The target is a MarR family transcriptional regulator from Bacillota: MGDDSAKLVIALSRSYNVLFTLIEKNVRNYGLTVSEFGVLEALLHKGELPVQKLCEKVLVTSGSMTYIVNKLEEKGYVKRYKCEKDARIWLVRLTGPGHEFISKIYPQHEDFLRTILSEIDAAEKADLIESLFRMKDILERKP

The starting binder is a 113-residue nanobody: QVQLQESGGGLVQPGGSLRLSCAASGTGSISDVVGWYRQAPGKERELVASIYLNGSGEYAESVEGRFTISRDNVKNTLYLQMNSLKPEDTAMYYCRDLETRSWGQGTQVTVSS

This is the structural model for those sequences.
């Protein structure tokens, strides 16, 4: 039988683990977890966001997001507040210090990613990206 | 679903410049990962450039240094600035949303003297 499904799962999971081990080591140099960095990155590029949108971008539960936001507030990097249009919605934004912090370190992180992935050319990266998003779409339709 | 529409193609002399635009419409905005592809007659579509939400772009070797990909996240628009155009750049240029895997209809770029 074609047993390539199991091989695909192994290839994806092992590639993910190696990649994110490297990313974790890099962001730890800035005093952050990967999830904390992901929140700051999302806010830098998209501006203030509802907690629900942050969960989607960082791929964590709302419970985990609450913990992450608490930690970033303790560090002085973010603030949360209620949406004017709907008080049930919590918004998160960067503070001045948070914006300065992520703006300073983000280019260094970008250079790090470019370096560790530099042996994969642009066309191969695009093919991988397309294939992974196709797989995501297929899986999202499963009950 | 994102619908993509390219514009800005045309006829230009070698060494000239063009700026392509790709606008998103329909139900949403352009995705975090988008790019430009091109297809010359008798050839397969090939990647020209891709760009991430943060503005970080990657380029095919054949266009590096001459083309610049950019995006305006407020206007939901993707751009390709093409400088120092050569006859081999003649192709139909397509906007590609790599996350939704949507294509635009294409815009023709013709470089001839």
């Amino acid at each position: 039988m074609g047993d390539d499904s199991a091989k695909l799962v192994i290839a994806l999971s092992r590639s993910y683990n190696v990649l994110f081990t490297l990313i974790e080591k890099n962001v730890r140099n800035y005093g952050l977890t990967v999830s904390e960095f992901g929140v700051l990155e999302a806010l830098l590029h998209k501006g203030e966001l509802p907690v629900q949108k942050l969960c989607e971008k960082v791929l964590v539960t709302s419970g985990s997001m609450t913990y992450i936001v608490n930690k970033l507030e303790e560090k002085g990097y973010v603030k949360r507040y209620k949406c004017e249009k709907d008080a049930r919605i919590w918004l998160v934004r960067l503070t001045g210090p948070g914006h300065e912090f992520i703006s300073k370190i983000y280019p260094q992180h970008e250079d790090f990613l470019r370096t560790i992935l530099s042996e994969i050319d642009a066309a191969e990266k695009a093919d991988l990206i397309e294939s992974l998003f196709r797989m995501k779409d297929i899986l999202e339709r499963k009950p | 679903q994102v619908q993509l529409q390219e514009s800005g193609g045309g006829l230009v002399q070698p060494g000239g410049s063009l700026r392509l635009s790709c606008a998103a419409s329909g139900t949403g905005s352009i995705s975090d990962v988008v790019g430009w592809y091109r297809q010359a007659p008798g050839k397969e579509r090939e990647l020209v450039a891709s760009i991430y939400l943060n503005g970080s772009g990657e380029y095919a070797e054949s266009v590096e240094g001459r083309f610049t990909i950019s995006r305006d996240n407020v206007k939901n628009t993707l751009y390709l600035q093409m400088n120092s155009l050569k006859p081999e750049d003649t192709a139909m240029y397509y906007c590609r949303d790599l996350e939704t895997r949507s294509w635009g209809q294409g815009t023709q770029v013709t470089v001839s003297s």

The site lies on the target's helices. The nanobody's CDR3 loop meets a stretch from target Ala126 to Asp137, where nonpolar side chains sit among charged ones, while CDR2 reaches target His45, Lys46, Tyr106, Glu110, Ala122 and Lys125. Numbering is sequential along each chain and follows no antibody scheme. All structures and binding effects here are computed rather than measured, so they may be mistaken.

Each variant is built on the best design so far, called the reference, and compared with it.

Were the binder to carry p.Tyr52Gln and p.Arg96Tyr, how would it fare? Tyr52 in CDR2 grazes target Glu41 and Tyr106, and Arg96 in CDR3 forms a salt bridge with target Glu130. It would likely do worse than the reference. The variant cannot be placed reliably on the target, so its contacts are unknown. Losing the charge pair may matter, but either replacement could be responsible.

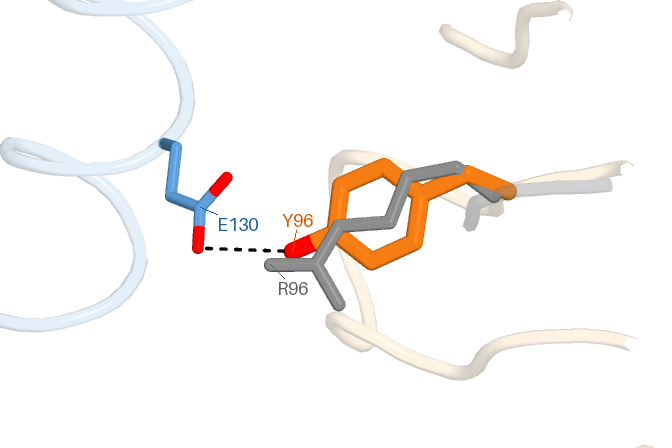
The binder's p.Arg96Tyr beside target Glu130, with the old side chain in gray, the new one in orange and the target in blue. In every panel, a dashed line is a polar contact in that particular model; the text goes by what most predictions agree on, which may be fewer bonds.

How would binding shift with p.Asp32Tyr and p.Leu53Tyr? Asp32 in CDR1 pairs with target Lys46 and Lys57, and Leu53 in CDR2 rests against that same Lys46. It would likely weaken. No dependable binding arrangement emerges, perhaps because tyrosine cannot offer the lysines a negative charge.

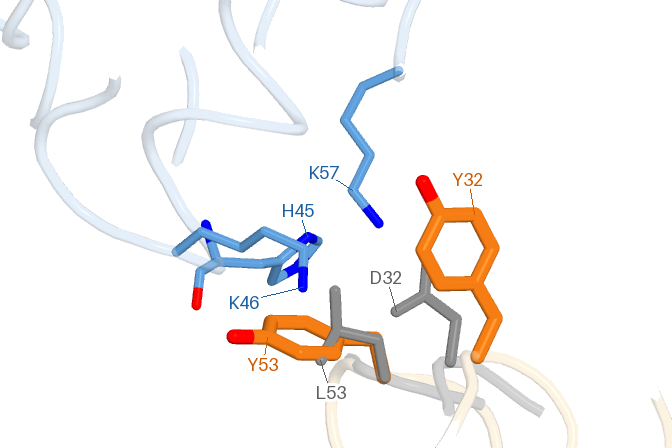
Binder replacements p.Leu53Tyr and p.Asp32Tyr, overlaid on the reference pose near target His45, Lys46 and Lys57.

Are p.Val33Phe and p.Tyr52Trp likely to make the binder stickier? Val33 in CDR1 touches target Ile129, while Tyr52 just brushes target Glu41 and Tyr106. No, it is predicted to be less sticky. Both side chains grow, so crowding is possible, though the modelled complex is too uncertain to show it.

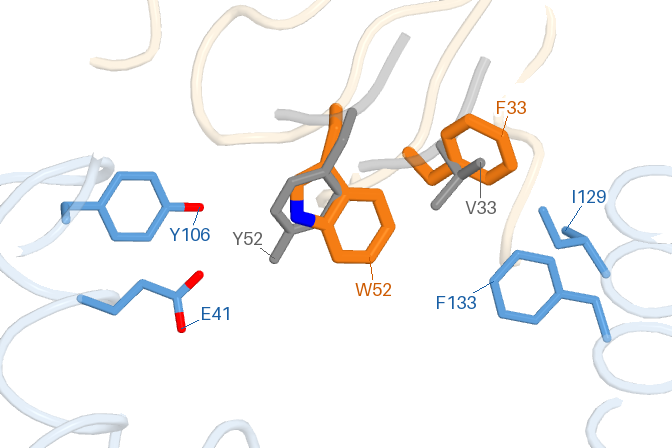
Binder replacements p.Val33Phe and p.Tyr52Trp with target Glu41, Tyr106, Ile129 and Phe133.

Is the binder improved by p.Leu53Tyr and p.Leu98Val? Leu53 leans on target Lys46, and Leu98 in CDR3 covers target Ala126 and Ile129. It appears not; predicted binding worsens. There is no trustworthy structure to inspect, but valine may fall short of the nonpolar patch, or tyrosine may fit poorly at position 53.

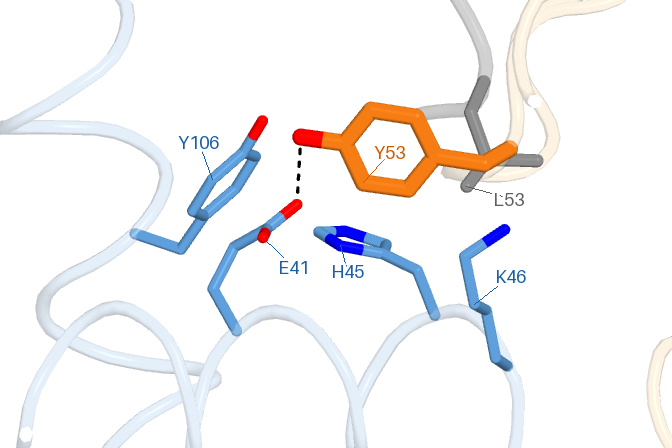
The binder's p.Leu53Tyr among target Glu41, His45, Lys46 and Tyr106.

Should we expect p.Ser56Asp and p.Leu98Gly to boost binding? Ser56 in CDR2 hydrogen-bonds to target Glu110, and Leu98 sits on target Ala126 and Ile129. No, expect a decline. The binder's placement is unresolved, and there are two plausible causes: aspartate brings negative charge toward a glutamate, and glycine removes a nonpolar side chain altogether.

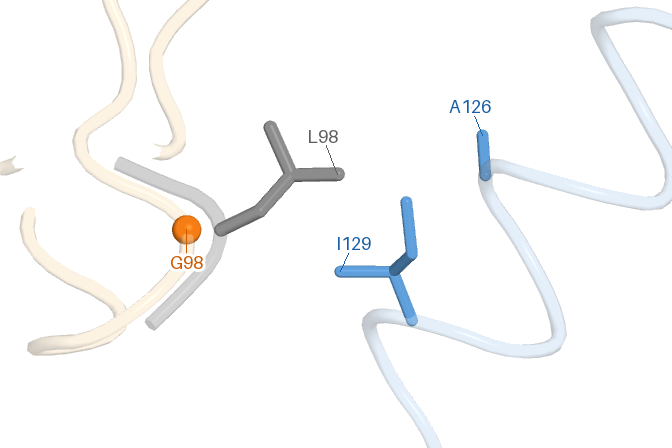
The binder's p.Leu98Gly opposite target Ala126 and Ile129.

Assuming a variant with p.Ser56Asp and p.Arg101Tyr were built, would it beat the reference? Ser56 bonds to target Glu110, while Arg101 in CDR3 lies against target Glu130 and Arg134 and pairs with target Asp137. Probably not; it would fall short. No clear docking is found. The aspartate may again be repelled, and tyrosine cannot keep the salt bridge.

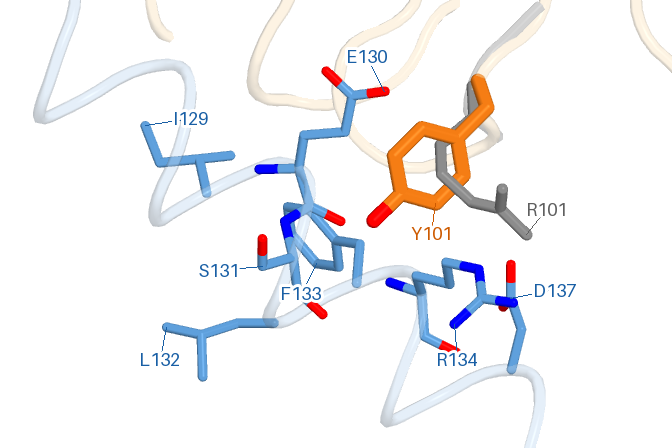
The binder's p.Arg101Tyr, overlaid on the reference pose near target Glu130, Phe133, Arg134 and Asp137.

How would a binder carrying p.Tyr52Leu and p.Glu99Leu fare? Tyr52 lightly touches target Glu41 and Tyr106, and Glu99 in CDR3 rests on target Phe133. Likely worse than the reference. Leucine beside an aromatic ring seems chemically reasonable, and without a reliable complex the contacts cannot explain the result.

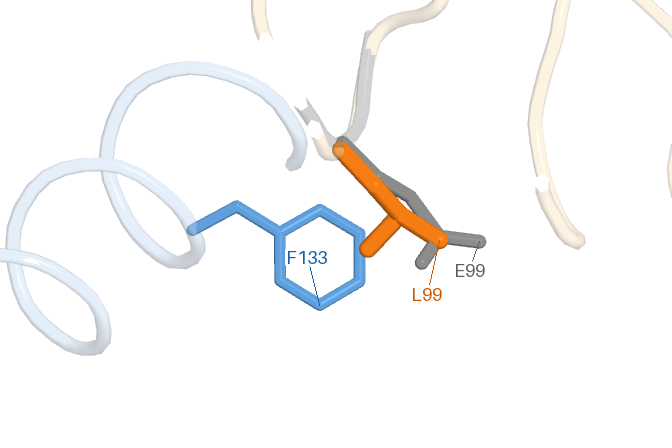
The binder's p.Glu99Leu next to target Phe133.

What would happen to binding if the binder took on p.Arg96Ser and p.Leu98Ile? Arg96 pairs with target Glu130, and Leu98 contacts target Ala126 and Ile129. It would probably weaken. The new contacts cannot be read, but serine gives up the positive charge, and isoleucine's branch near the backbone may alter the fit.

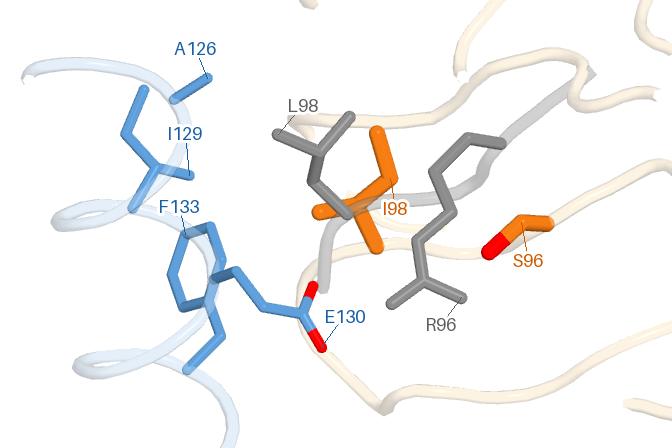
Binder replacements p.Leu98Ile and p.Arg96Ser with target Ala126, Ile129, Glu130 and Phe133.

Would p.Ser56Ile and p.Leu98Glu make the binder stickier? Ser56 offers its hydroxyl to target Glu110, and Leu98 lies over target Ala126 and Ile129. No, likely less sticky. The variant finds no convincing position, possibly because a charge is costly to bury on a nonpolar patch. The starting design remains the reference.

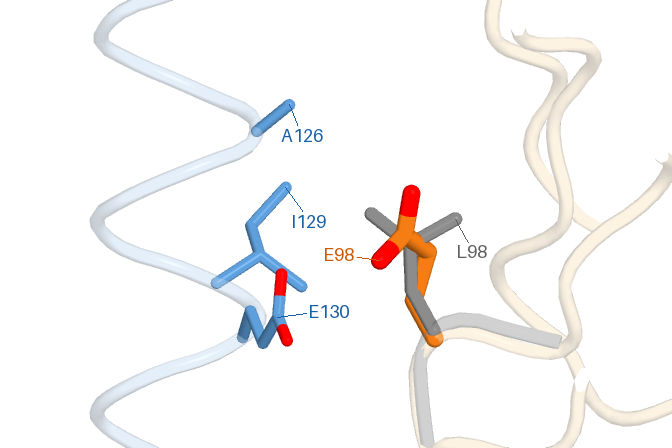
The binder's p.Leu98Glu, overlaid on the reference pose beside target Ala126, Ile129 and Glu130.

Do p.Leu53Ile and p.Leu98Phe improve the binder? Leu53 touches target Lys46, and Leu98 touches target Ala126 and Ile129. It appears so, and the predicted gain is large. Ile53 meets both His45 and Lys46 on the target, while Phe98 spreads across target Ile129, Glu130 and Phe133. Binder Val33 loses its contact with target Ile129. The aromatic ring plausibly covers the helix more fully, though the credit cannot be divided between the replacements. Both are carried into the new reference.

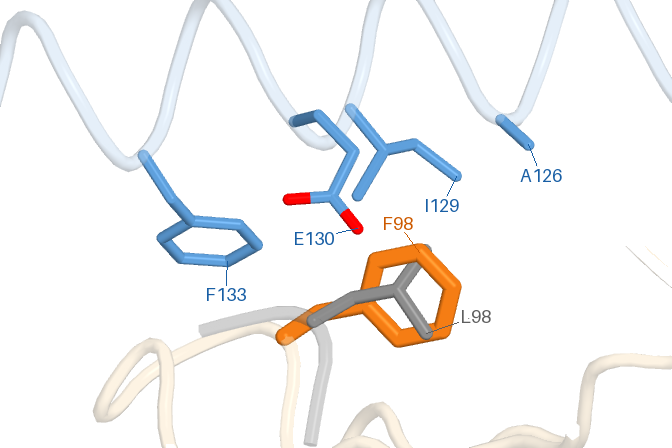
The binder's p.Leu98Phe with target Ala126, Ile129, Glu130 and Phe133.

Should we expect a boost from p.Glu58Ile? Glu58 in CDR2 lies against target Ala122 and Lys125, forming a salt bridge with the lysine. No, expect a steep decline. The binder can no longer be placed with confidence. Since this replacement comes alone, it suggests that the negative charge at position 58 is an important anchor.

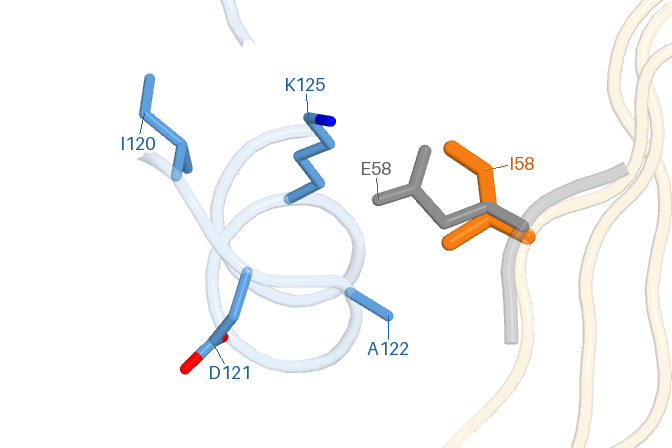
The binder's p.Glu58Ile near target Ile120, Asp121, Ala122 and Lys125.

If the p.Ser56Phe variant were built, would it beat the reference? Ser56 still hydrogen-bonds to target Glu110. Probably not; they would be about even. Phe56 rests against the same glutamate, so added packing may offset the lost bond. The reference keeps its serine.

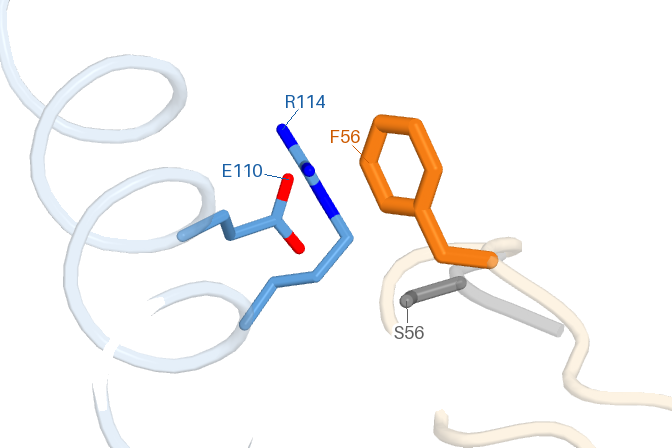
The binder's p.Ser56Phe beside target Glu110 and Arg114.

Were the binder to carry p.Gly55Asn and p.Glu58Asp, how would it compare? Gly55 in CDR2 has no lasting target contact, while Glu58 touches target Ala122 and pairs with target Lys125. Likely better than the reference. Asn55 also lacks a steady partner, Asp58 keeps the alanine contact and the salt bridge, and binder Phe98 gains target Ala126. The shorter acid may seat the binder more snugly, or asparagine may influence the loop's shape. Both replacements join the reference.

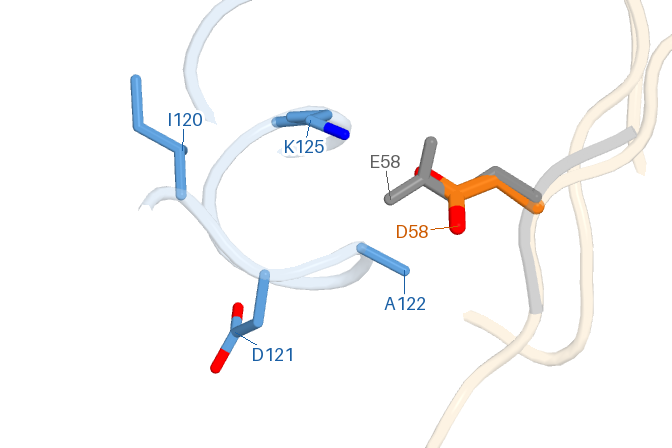
The binder's p.Glu58Asp near target Ile120, Asp121, Ala122 and Lys125.

How would binding shift with p.Asn54Ser? Asn54 in CDR2 lies against target Tyr106 and hydrogen-bonds to it and to target Glu110. It would probably strengthen. Ser54 keeps the bond to the glutamate and nestles against target His45 and Tyr106, while binder Ser56 switches its hydrogen bond from target Glu110 to Arg114. A smaller polar side chain seems to fit this spot better, and Ser54 is carried forward.

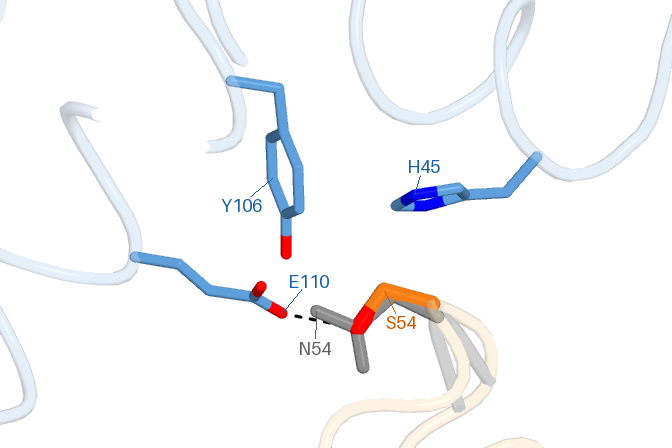
The binder's p.Asn54Ser among target His45, Tyr106 and Glu110.

Is p.Ser54Pro likely to make the binder stickier? Ser54 touches target His45 and Tyr106 and bonds to target Glu110. No, likely far less sticky. Pro54 retains only the histidine contact. Binder Ile53, Asp58 and Arg101 lose their packing against target Lys46, Ala122 and Phe133, respectively, although binder Val33 gains target Phe133 and binder Ser56 bonds to target Glu110 again. Proline cannot donate a hydrogen bond and restricts the backbone, which may explain such widespread changes.

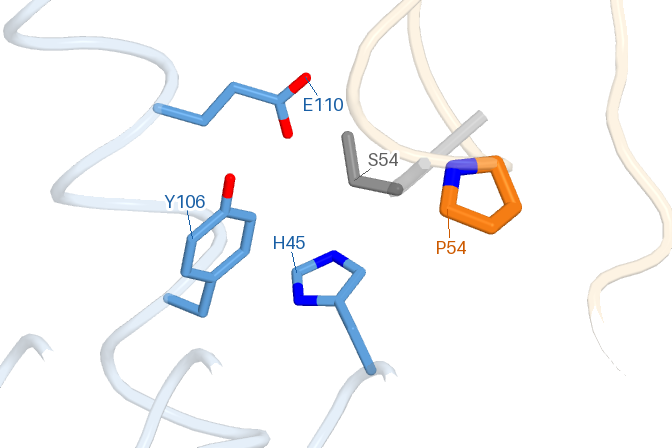
The binder's p.Ser54Pro among target His45, Tyr106 and Glu110.

Is the binder improved by p.Tyr52Leu alone? In the current reference, Tyr52 hydrogen-bonds to target Glu41. It appears not; predicted binding worsens sharply. Leu52 only skims target Tyr106 and Glu110. Binder Asp58 trades its salt bridge with target Lys125 for one with target Arg114, binder Leu47 and Asp58 both leave target Ala122, and binder Ser56 regains target Glu110. Beyond removing a hydrogen bond, leucine seems to unsettle how the surrounding residues sit.

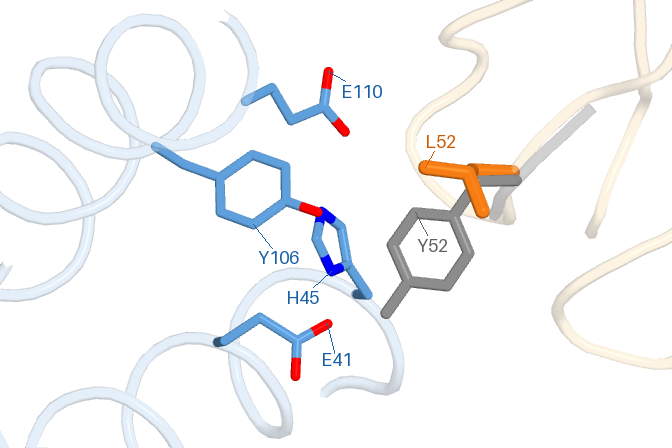
The binder's p.Tyr52Leu with target Glu41, His45, Tyr106 and Glu110.

Should we expect p.Tyr52Gly to boost binding? It replaces the same tyrosine that bonds to target Glu41. No, expect a decline, though a milder one than with leucine. Gly52 makes no lasting contact, target Phe133 gains binder Val33 but loses binder Arg101, and binder Arg71 approaches the similarly charged target Lys46. The missing hydrogen bond probably hurts both variants, and glycine may cost less because the salt bridge to target Lys125 survives.

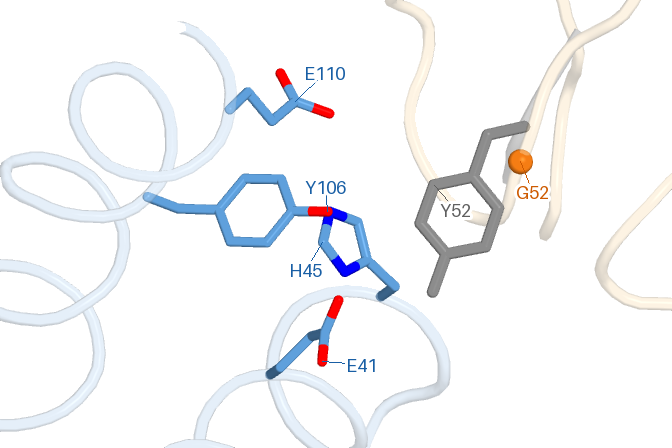
The binder's p.Tyr52Gly with target Glu41, His45, Tyr106 and Glu110.

Would a variant with p.Arg96Leu and p.Arg101Lys beat the reference? Arg96 pairs with target Glu130, while Arg101 pairs with target Asp137 and lies against target Phe133 and the positively charged Arg134. Probably not; it would fall short. Leu96 has no steady partner, and Lys101 holds only target Asp137. The binder's framework Tyr37 also loses its hydrogen bond to target Glu130. Depriving that glutamate of polar partners is a plausible cause, though lysine's reduced packing could contribute.

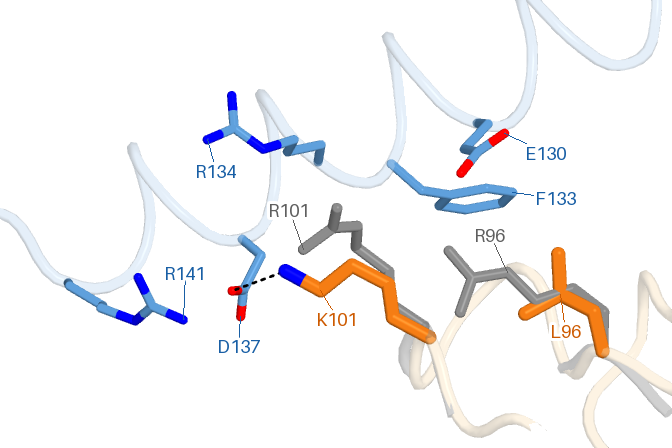
Binder replacements p.Arg101Lys and p.Arg96Leu with target Glu130, Phe133, Arg134, Asp137 and Arg141.

The best design overall carries p.Leu53Ile, p.Asn54Ser, p.Gly55Asn, p.Glu58Asp and p.Leu98Phe. It is predicted to bind far better than the starting nanobody, and its interface is modelled with confidence.

Its sequence is: QVQLQESGGGLVQPGGSLRLSCAASGTGSISDVVGWYRQAPGKERELVASIYISNSGDYAESVEGRFTISRDNVKNTLYLQMNSLKPEDTAMYYCRDFETRSWGQGTQVTVSS

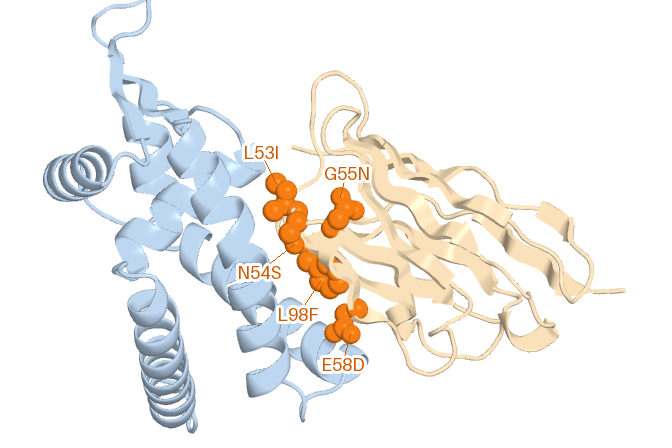
The whole final complex, with the target in pale blue, the binder in pale orange and the side chains that differ from the start as orange spheres.

For this target, the predictions favor nonpolar packing flanked by matched charges. In CDR3, that means phenylalanine at 98 over target Ala126, Ile129 and Phe133, with arginines at 96 and 101 facing target Glu130 and Asp137. Elsewhere they favor acids at binder positions 58 and 32, facing target Lys125 and Lys46. In CDR2, they favor tyrosine at 52 to reach target Glu41, isoleucine at 53 against target His45 and Lys46, and a small hydrogen-bond donor at 54 for target Glu110. Binder position 56 is more forgiving, accepting serine or phenylalanine.

The clearest things to avoid, each predicted from a single replacement in the binder, are leucine or glycine at 52, proline at 54 and isoleucine in place of the acid at 58. Advice on positions 32, 53, 96, 98 and 101 rests on paired replacements and is less certain, but the predictions lean against breaking their salt bridges or putting a small or charged side chain at 98.